Biochemist: The target is the S1 motif domain of PIGMENT DEFECTIVE 338, a chloroplast protein from Arabidopsis thaliana. Its sequence is NEPIEVKITEWNTGGLLTRIEGLRAFIPKQELVKKVNTFTELKENVGRRFLVQITRLNEDKNDLILSEK

The starting binder is a nanobody, numbered sequentially rather than by an antibody scheme: EVQLLESGGGLVQPGGSLRLSCAASGFTFDDYTMSWVRQAPGKGPEWVSGIVEVGGYIYYADSVKGRFTISRDNSKNTLYLQMNSLRAEDTAVYYCARERRGGGDGEGLFAYRGQGTLVTVSS

Predicted complex (target, then binder):
């Protein structure tokens, strides 16, 4: 469970998106240490780096779920 | 080309139910967060609900929590909104929207939407 650093490339209304080794990866907004209350606050994170853990692999879609916590 | 076609609207009494559908084409449906946005007469658009493309996360506006249920069927490229316990204030044109990815401003969030389907809740 070693944390990894990721750079946020996109956002949606539920959180932040990135890629790890080509796989799509998502940080739900409730998994961010700093609470976000608006869509603008989510957007402001694009380009920033976060230290996260992988908490789930969705084998059906090869997607990763991440957490900052 | 991106096409979103909403259906299922109509006239319903308060307390009633409707199920909206949105047929999507022209893009890889399961790669995008999909949402419902509504616009009441004379009002600006209001985000209602979204279903995220990764992990199946679902979010609702407080005004509809407990009454509306969003779902998607990626095999059919279709987004749904089940609306129960409808109220007069739910009267609006409902739009299916594909959310933009990446670095646009907040005003462009719902730029890809259909022509809408009218829901009227009235006795």
């Amino acid at each position: 469970n070693e944390p990894i650093e990721v750079k946020i490339t996109e956002w949606n209304t539920g959180g932040l998106l990135t890629r790890i080794e080509g796989l799509r990866a998502f940080i739900p907004k409730q998994e961010l240490v700093k609470k976000v209350n608006t869509f603008t606050e989510l957007k402001e994170n694009v380009g920033r780096r976060f230290l996260v853990q992988i908490t789930r692999l969705n084998e059906d879609k090869n997607d990763l779920i991440l957490s900052e916590k | 080309e991106v096409q979103l076609l909403e259906s299922g609207g109509g006239l319903v009494q308060p307390g009633g139910s409707l199920r909206l559908s949105c047929a999507a084409s022209g893009f890889t449906f399961d790669d995008y967060t999909m949402s419902w946005v509504r616009q009441a007469p004379g009002k600006g658009p209001e985000w209602v609900s979204g279903i995220v493309e990764v992990g199946g996360y679902i979010y609702y506006a407080d005004s509809v929590k407990g009454r509306f249920t969003i779902s998607r069927d990626n095999s059919k490229n279709t987004l749904y909104l089940q609306m129960n316990s409808l109220r007069a204030e739910d009267t609006a044109v409902y739009y299916c929207a594909r959310e933009r990815r990446g670095g646009g401003d907040g005003e462009g969030l719902f730029a890809y939407r259909g022509q809408g389907t009218l829901v009227t809740v009235s006795s």

What does the site look like?

Structural biologist: It spans several strands and nearby loops and helices. The target offers aromatic surfaces at Trp11, Phe26 and Phe39, polar groups at Asn12 and Thr13, and charges at Glu10 and Arg24. All structures and binding effects here come from computation, not experiment.

Biochemist: Rate D31T with A111D as positive, negative or null for affinity.

Structural biologist: Negative, by prediction. Asp31 in CDR1 forms a salt bridge with the target's Arg24, which neutral threonine only grazes. CDR3 position 111 makes no lasting contact either way. The lost charge pair is a plausible cause, though the substitutions aren't separated.

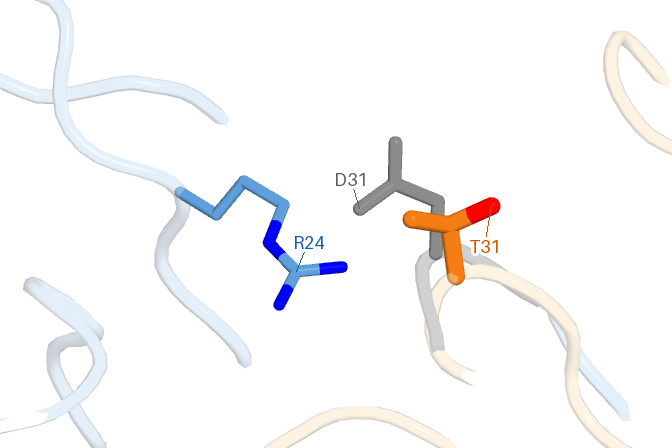
D31T beside target Arg24, with the old side chain gray, the new one orange and target residues blue. In every panel, a dashed line is a polar contact in that particular model; the text goes by what most predictions agree on, which may be fewer bonds.

Biochemist: Should G102F be considered a gain-of-binding mutant?

Structural biologist: No, it's predicted to lose binding. Gly102 in CDR3 brushes the target's Thr9, Glu10 and Trp11. Phenylalanine rests against Glu10, but the binder's Arg101 loses its salt bridge to that residue, apparently a poor trade.

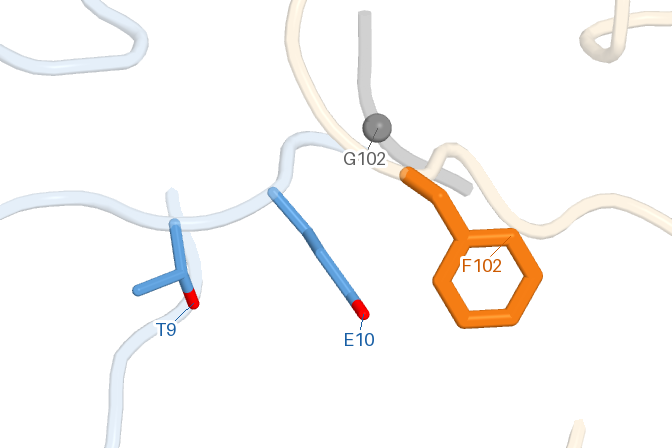
G102F with target Thr9 and Glu10.

Biochemist: Is V52F with G106Y something I'd regret ordering?

Structural biologist: Probably; modelled binding gets worse. Val52 in CDR2 sits against the target's Asn12 and Phe26, while Gly106 in CDR3 has no stable contact. The mutant can't be placed reliably, so crowding by the larger ring at 52 is only a guess.

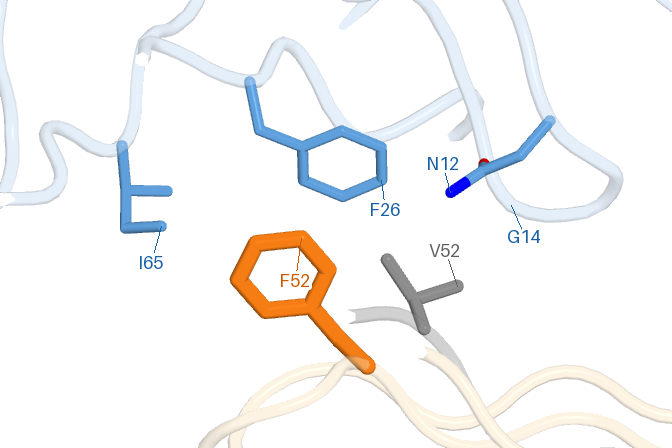
V52F with target Asn12, Gly14, Phe26 and Ile65.

Biochemist: How's binding affected by I58P?

Structural biologist: It isn't, really, in the prediction. Neither residue at this CDR2 position engages the target steadily. Elsewhere, the binder's Val52 and Glu53 release target Asn12, and framework Trp47 leaves target Phe39. In return, Glu53 gains a backbone hydrogen bond to target Arg24, and neighbouring Val54 meets target Leu17 and Ala25. These shifts seem to cancel, and Ile58 stays.

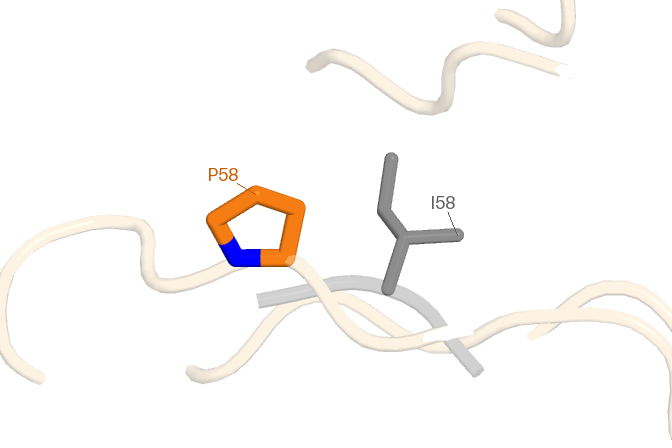
I58P, with no target residue close enough to draw.

Biochemist: Evaluate the effect of G102L with G103N on affinity.

Structural biologist: Computed affinity decreases. These CDR3 glycines make little or no contact, and the mutant's placement is uncertain, so contacts don't explain it. The loop may need glycine's backbone freedom.

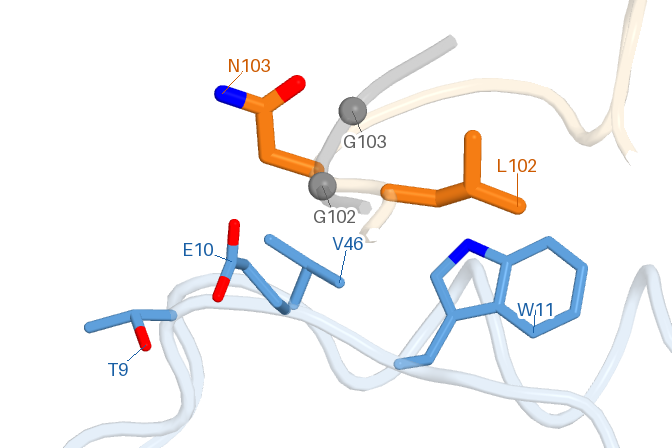
G102L and G103N with target Thr9, Glu10, Trp11 and Val46.

Biochemist: Does E53T improve binding, or is it a liability?

Structural biologist: It's a predicted liability. Glu53 in CDR2 hydrogen-bonds to the target's Asn12. Threonine, probably too short to do so, merely skims target Arg24, and the binder's Asp31 loses its salt bridge to that arginine.

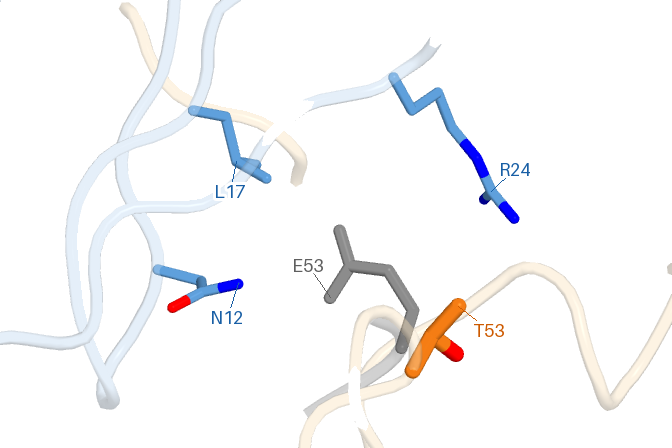
E53T with target Asn12, Leu17 and Arg24.

Biochemist: How would you rate V52S with V54I: positive, negative or null?

Structural biologist: Negative, going by the model. Both CDR2 valines lie against the target's Phe26, with Val54 also touching target Arg24 and Asp63. No dependable pose emerges, but a polar serine or a bulkier isoleucine could disturb that packing.

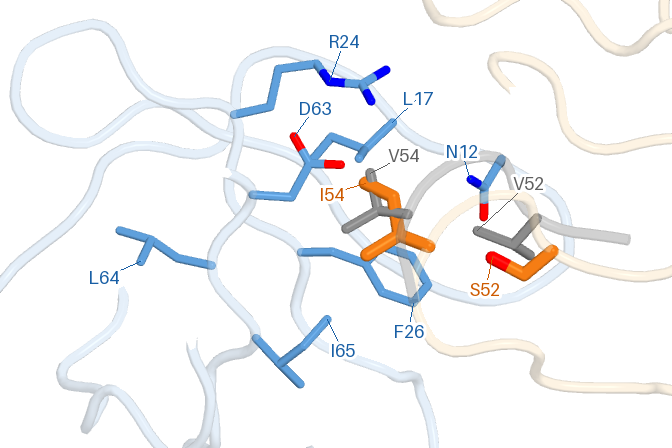
V52S and V54I with target Asn12, Arg24, Phe26 and Asp63.

Biochemist: Does Y57K with E99H count as a gain-of-binding mutant?

Structural biologist: No, it's expected to lose binding. Tyr57 in CDR2 covers the target's hydrophobic Phe26, Pro28 and Ile65. Glu99 in CDR3 hydrogen-bonds to both the backbone and side chain of target Thr13. Lysine and histidine seem ill suited to those jobs, but the new contacts are unresolved, and either could be responsible.

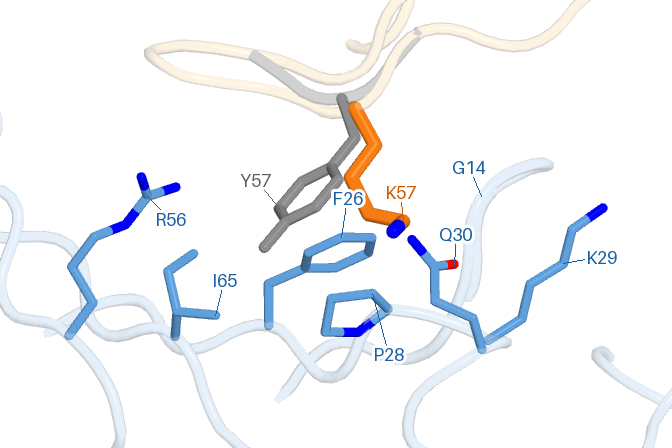
Y57K laid onto the earlier design's pose, with target Phe26, Pro28 and Ile65.

Biochemist: Would I regret ordering V52S alone?

Structural biologist: Probably; predicted binding gets far worse, with no trustworthy pose. Serine is enough to do harm here, presumably because it removes valine's nonpolar contact with the target's Phe26.

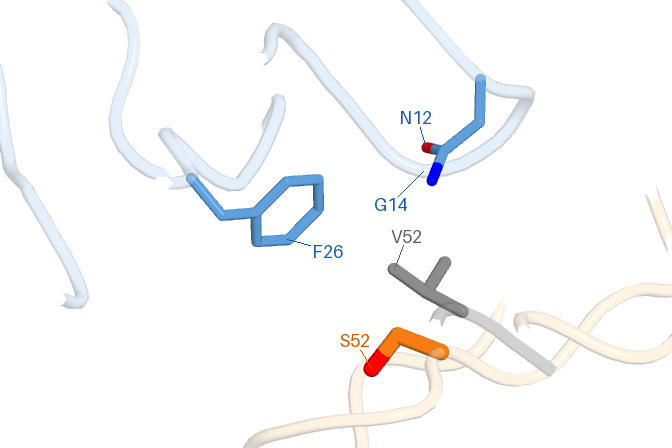
V52S with target Asn12, Gly14 and Phe26.

Biochemist: And how's binding affected by V52Y?

Structural biologist: Negatively, in the model. Tyrosine still meets the target's Phe26, but the binder shifts. Its residues 52 and 53 lose target Asn12, while its Asp31 and Val54 lose their hold on target Arg24. A ring appears too large for valine's space.

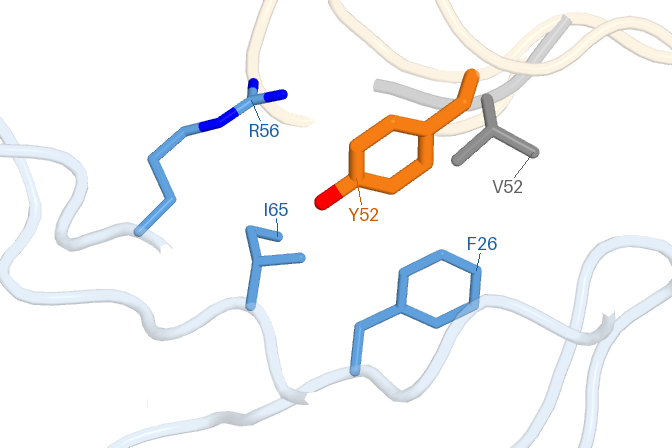
V52Y, with the old binder laid onto the new pose, beside target Phe26, Arg56 and Ile65.

Biochemist: Evaluate what L109I does to affinity.

Structural biologist: No discernible effect is predicted. Leu109 in CDR3 nestles against the target's Trp11, Thr13 and Phe39, whereas isoleucine only brushes the last two. The position seems to tolerate looser packing. The working design is still the starting sequence.

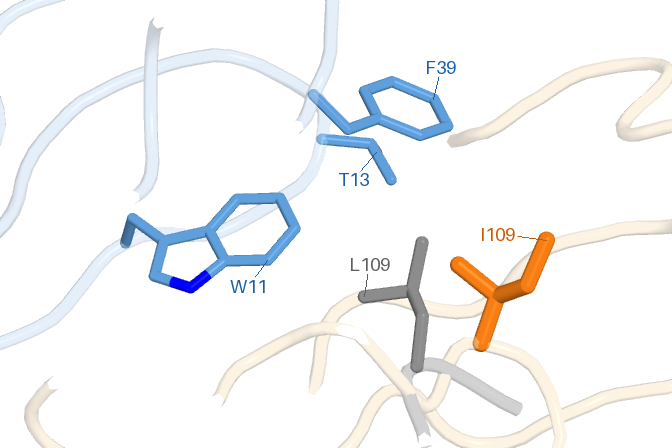
L109I with target Trp11, Thr13 and Phe39.

Biochemist: Is Y59W an improvement or a liability?

Structural biologist: A liability, as computed. Tyr59 in CDR2 lies against the target's Gly14 and Lys29, hydrogen-bonding to the Gly14 backbone and to target Gln30. Tryptophan is bulkier and lacks the hydroxyl, which may explain the loss, although its position is uncertain.

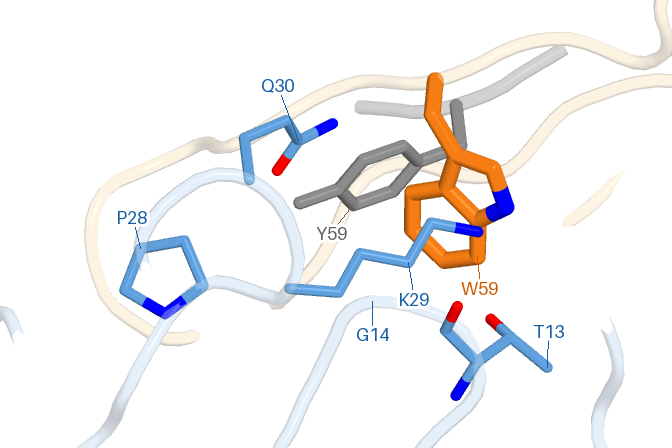
Y59W with target Gly14, Lys29 and Gln30.

Biochemist: Rate R101Y as positive, negative or null.

Structural biologist: Strongly positive, by prediction. Arg101 in CDR3 pairs with the target's Glu10 but sits near the like charge of target Arg24. Tyrosine instead packs against target Trp11 and Asn12, with a backbone-to-backbone hydrogen bond to Trp11. The binder's Arg100 takes over the Glu10 salt bridge, along with the proximity to Arg24, while its Val52 and Glu53 let go of Asn12. The gain likely comes from adding ring packing and backbone pairing while preserving a charge pair. This becomes the working design.

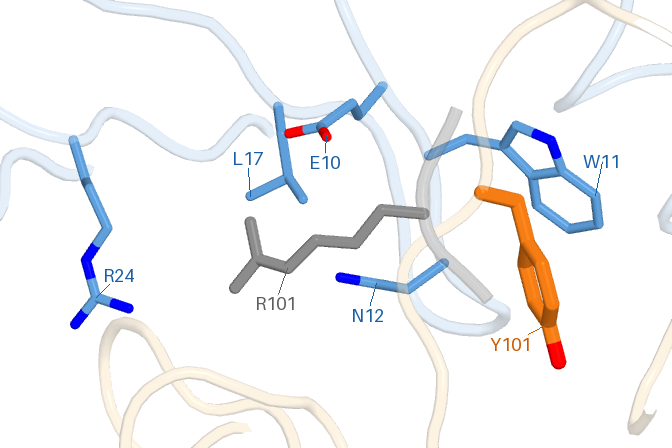
R101Y with target Glu10, Trp11, Asn12 and Arg24.

Biochemist: On that background, is Y59L with G104N a gain-of-binding mutant?

Structural biologist: No, modelled binding drops sharply. Leu59 still touches the target's Gly14 but loses tyrosine's hydrogen bonds. In CDR3, Gly104 has a backbone hydrogen bond to target Lys43 that asparagine doesn't keep, and nearby Gly102 loses one to target Trp11. Both substitutions may contribute.

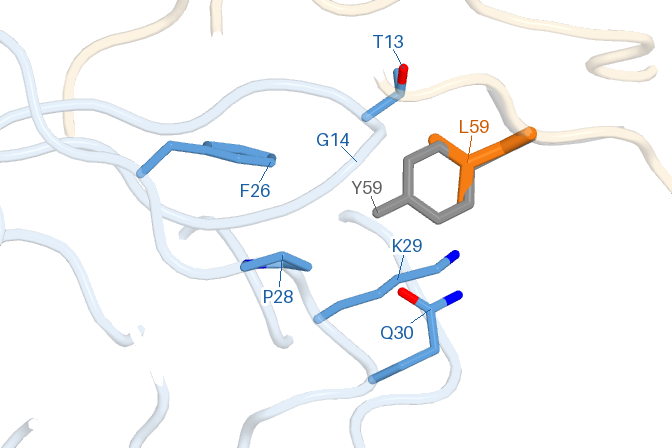
Y59L with target Gly14, Lys29 and Gln30.

Biochemist: Is D30W with E99L an order I'd regret?

Structural biologist: Probably; computed binding gets much worse. Asp30 in CDR1 forms a salt bridge with the target's Lys61, and the binder's Glu99 hydrogen-bonds to target Thr13. Hydrophobic replacements presumably can't stand in for those carboxylates, but there's no reliable pose, and I can't divide the blame.

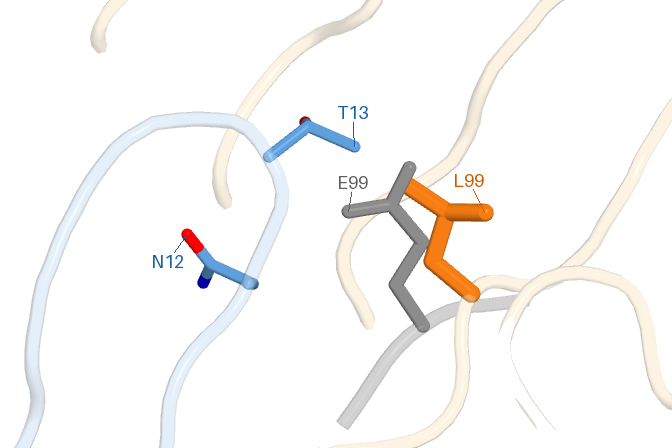
E99L with target Asn12 and Thr13.

Biochemist: How does binding respond to V52S with G55A?

Structural biologist: Very negatively, according to the prediction. In the working design, Val52 contacts the target's Phe26, and Gly55 in CDR2 makes a backbone hydrogen bond to target Arg56. The mutant's arrangement is unclear. Since V52S alone is so damaging in the starting design, this says little about alanine.

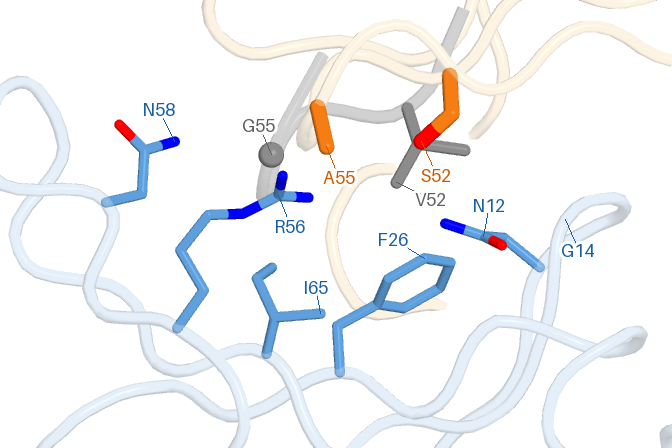
V52S and G55A with target Phe26, Arg56, Asn58 and Ile65.

Biochemist: Evaluate the effect of Y101K.

Structural biologist: Predicted affinity decreases greatly. Lysine gives up tyrosine's contacts with the target's Trp11 and Asn12 and hardly reaches target Glu10. The binder also loses its Arg100 salt bridge and Gly102 backbone bond. That suggests a ring organises this stretch better than a positive charge does.

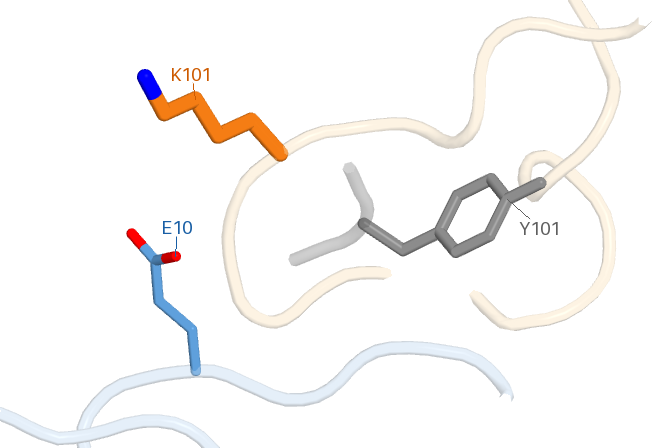
Y101K, with the old binder laid onto the new pose, beside target Glu10.

Biochemist: Does G55A with L109P improve binding, or is it a liability?

Structural biologist: It improves predicted binding, so both substitutions are kept. Ala55 exchanges glycine's backbone bond to target Arg56 for one to target Asp63, and adds packing against target Asn58 and Ile65. Pro109 retains leucine's contacts with target Trp11 and Phe39.

Elsewhere, the binder's Glu53 gains a backbone bond to target Arg24, and its Val54 reaches target Ala25. Its Tyr59 trades target Lys29 and Gln30 for a hydrogen bond to Thr13, and its Asp31 loses the Arg24 salt bridge. Alanine's methyl may fill a gap and proline may stiffen CDR3, but neither can take sole credit.

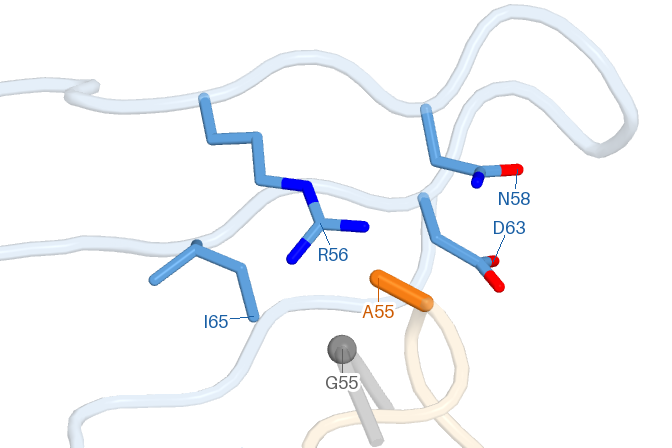
G55A with target Arg56, Asn58, Asp63 and Ile65.

Biochemist: Which design comes out best overall?

Structural biologist: The one carrying G55A, R101Y and L109P, which has a confidently modelled interface and is predicted to bind far better than the start: EVQLLESGGGLVQPGGSLRLSCAASGFTFDDYTMSWVRQAPGKGPEWVSGIVEVAGYIYYADSVKGRFTISRDNSKNTLYLQMNSLRAEDTAVYYCARERYGGGDGEGPFAYRGQGTLVTVSS

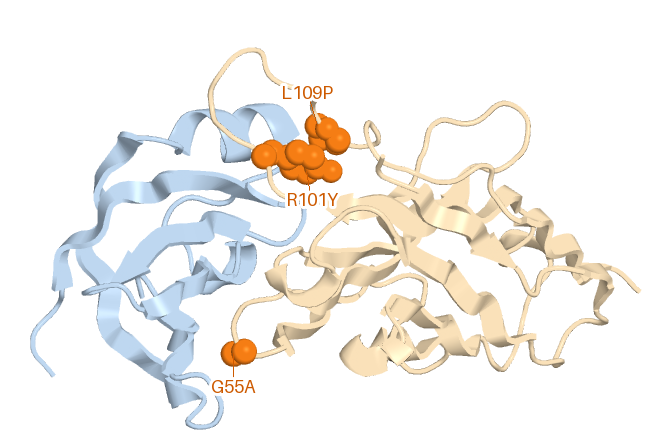
The final complex, with the target pale blue, the binder pale orange and the side chains that differ from the start as orange spheres.

Biochemist: So what does this target want from a binder?

Structural biologist: In CDR3, the predictions favor tyrosine at 101 against the target's Trp11 and Asn12, glutamate at 99 for target Thr13, and backbone hydrogen bonds from glycines at 102 and 104. Position 109 accepts several nonpolar shapes near target Phe39.

In CDR2, they favor compact nonpolar residues at 52, 54 and 55 which, with Tyr57, cover the target's Phe26 and Ile65 patch. They also favor keeping the binder's Glu53 and its hydrogen-bonding Tyr59. The case for positions 54, 55, 57, 99 and 104 rests on contacts and paired substitutions, so it is less certain.

They argue against serine or a large ring at 52, threonine at 53, tryptophan at 59, a positive charge at 101, and bulk at 102.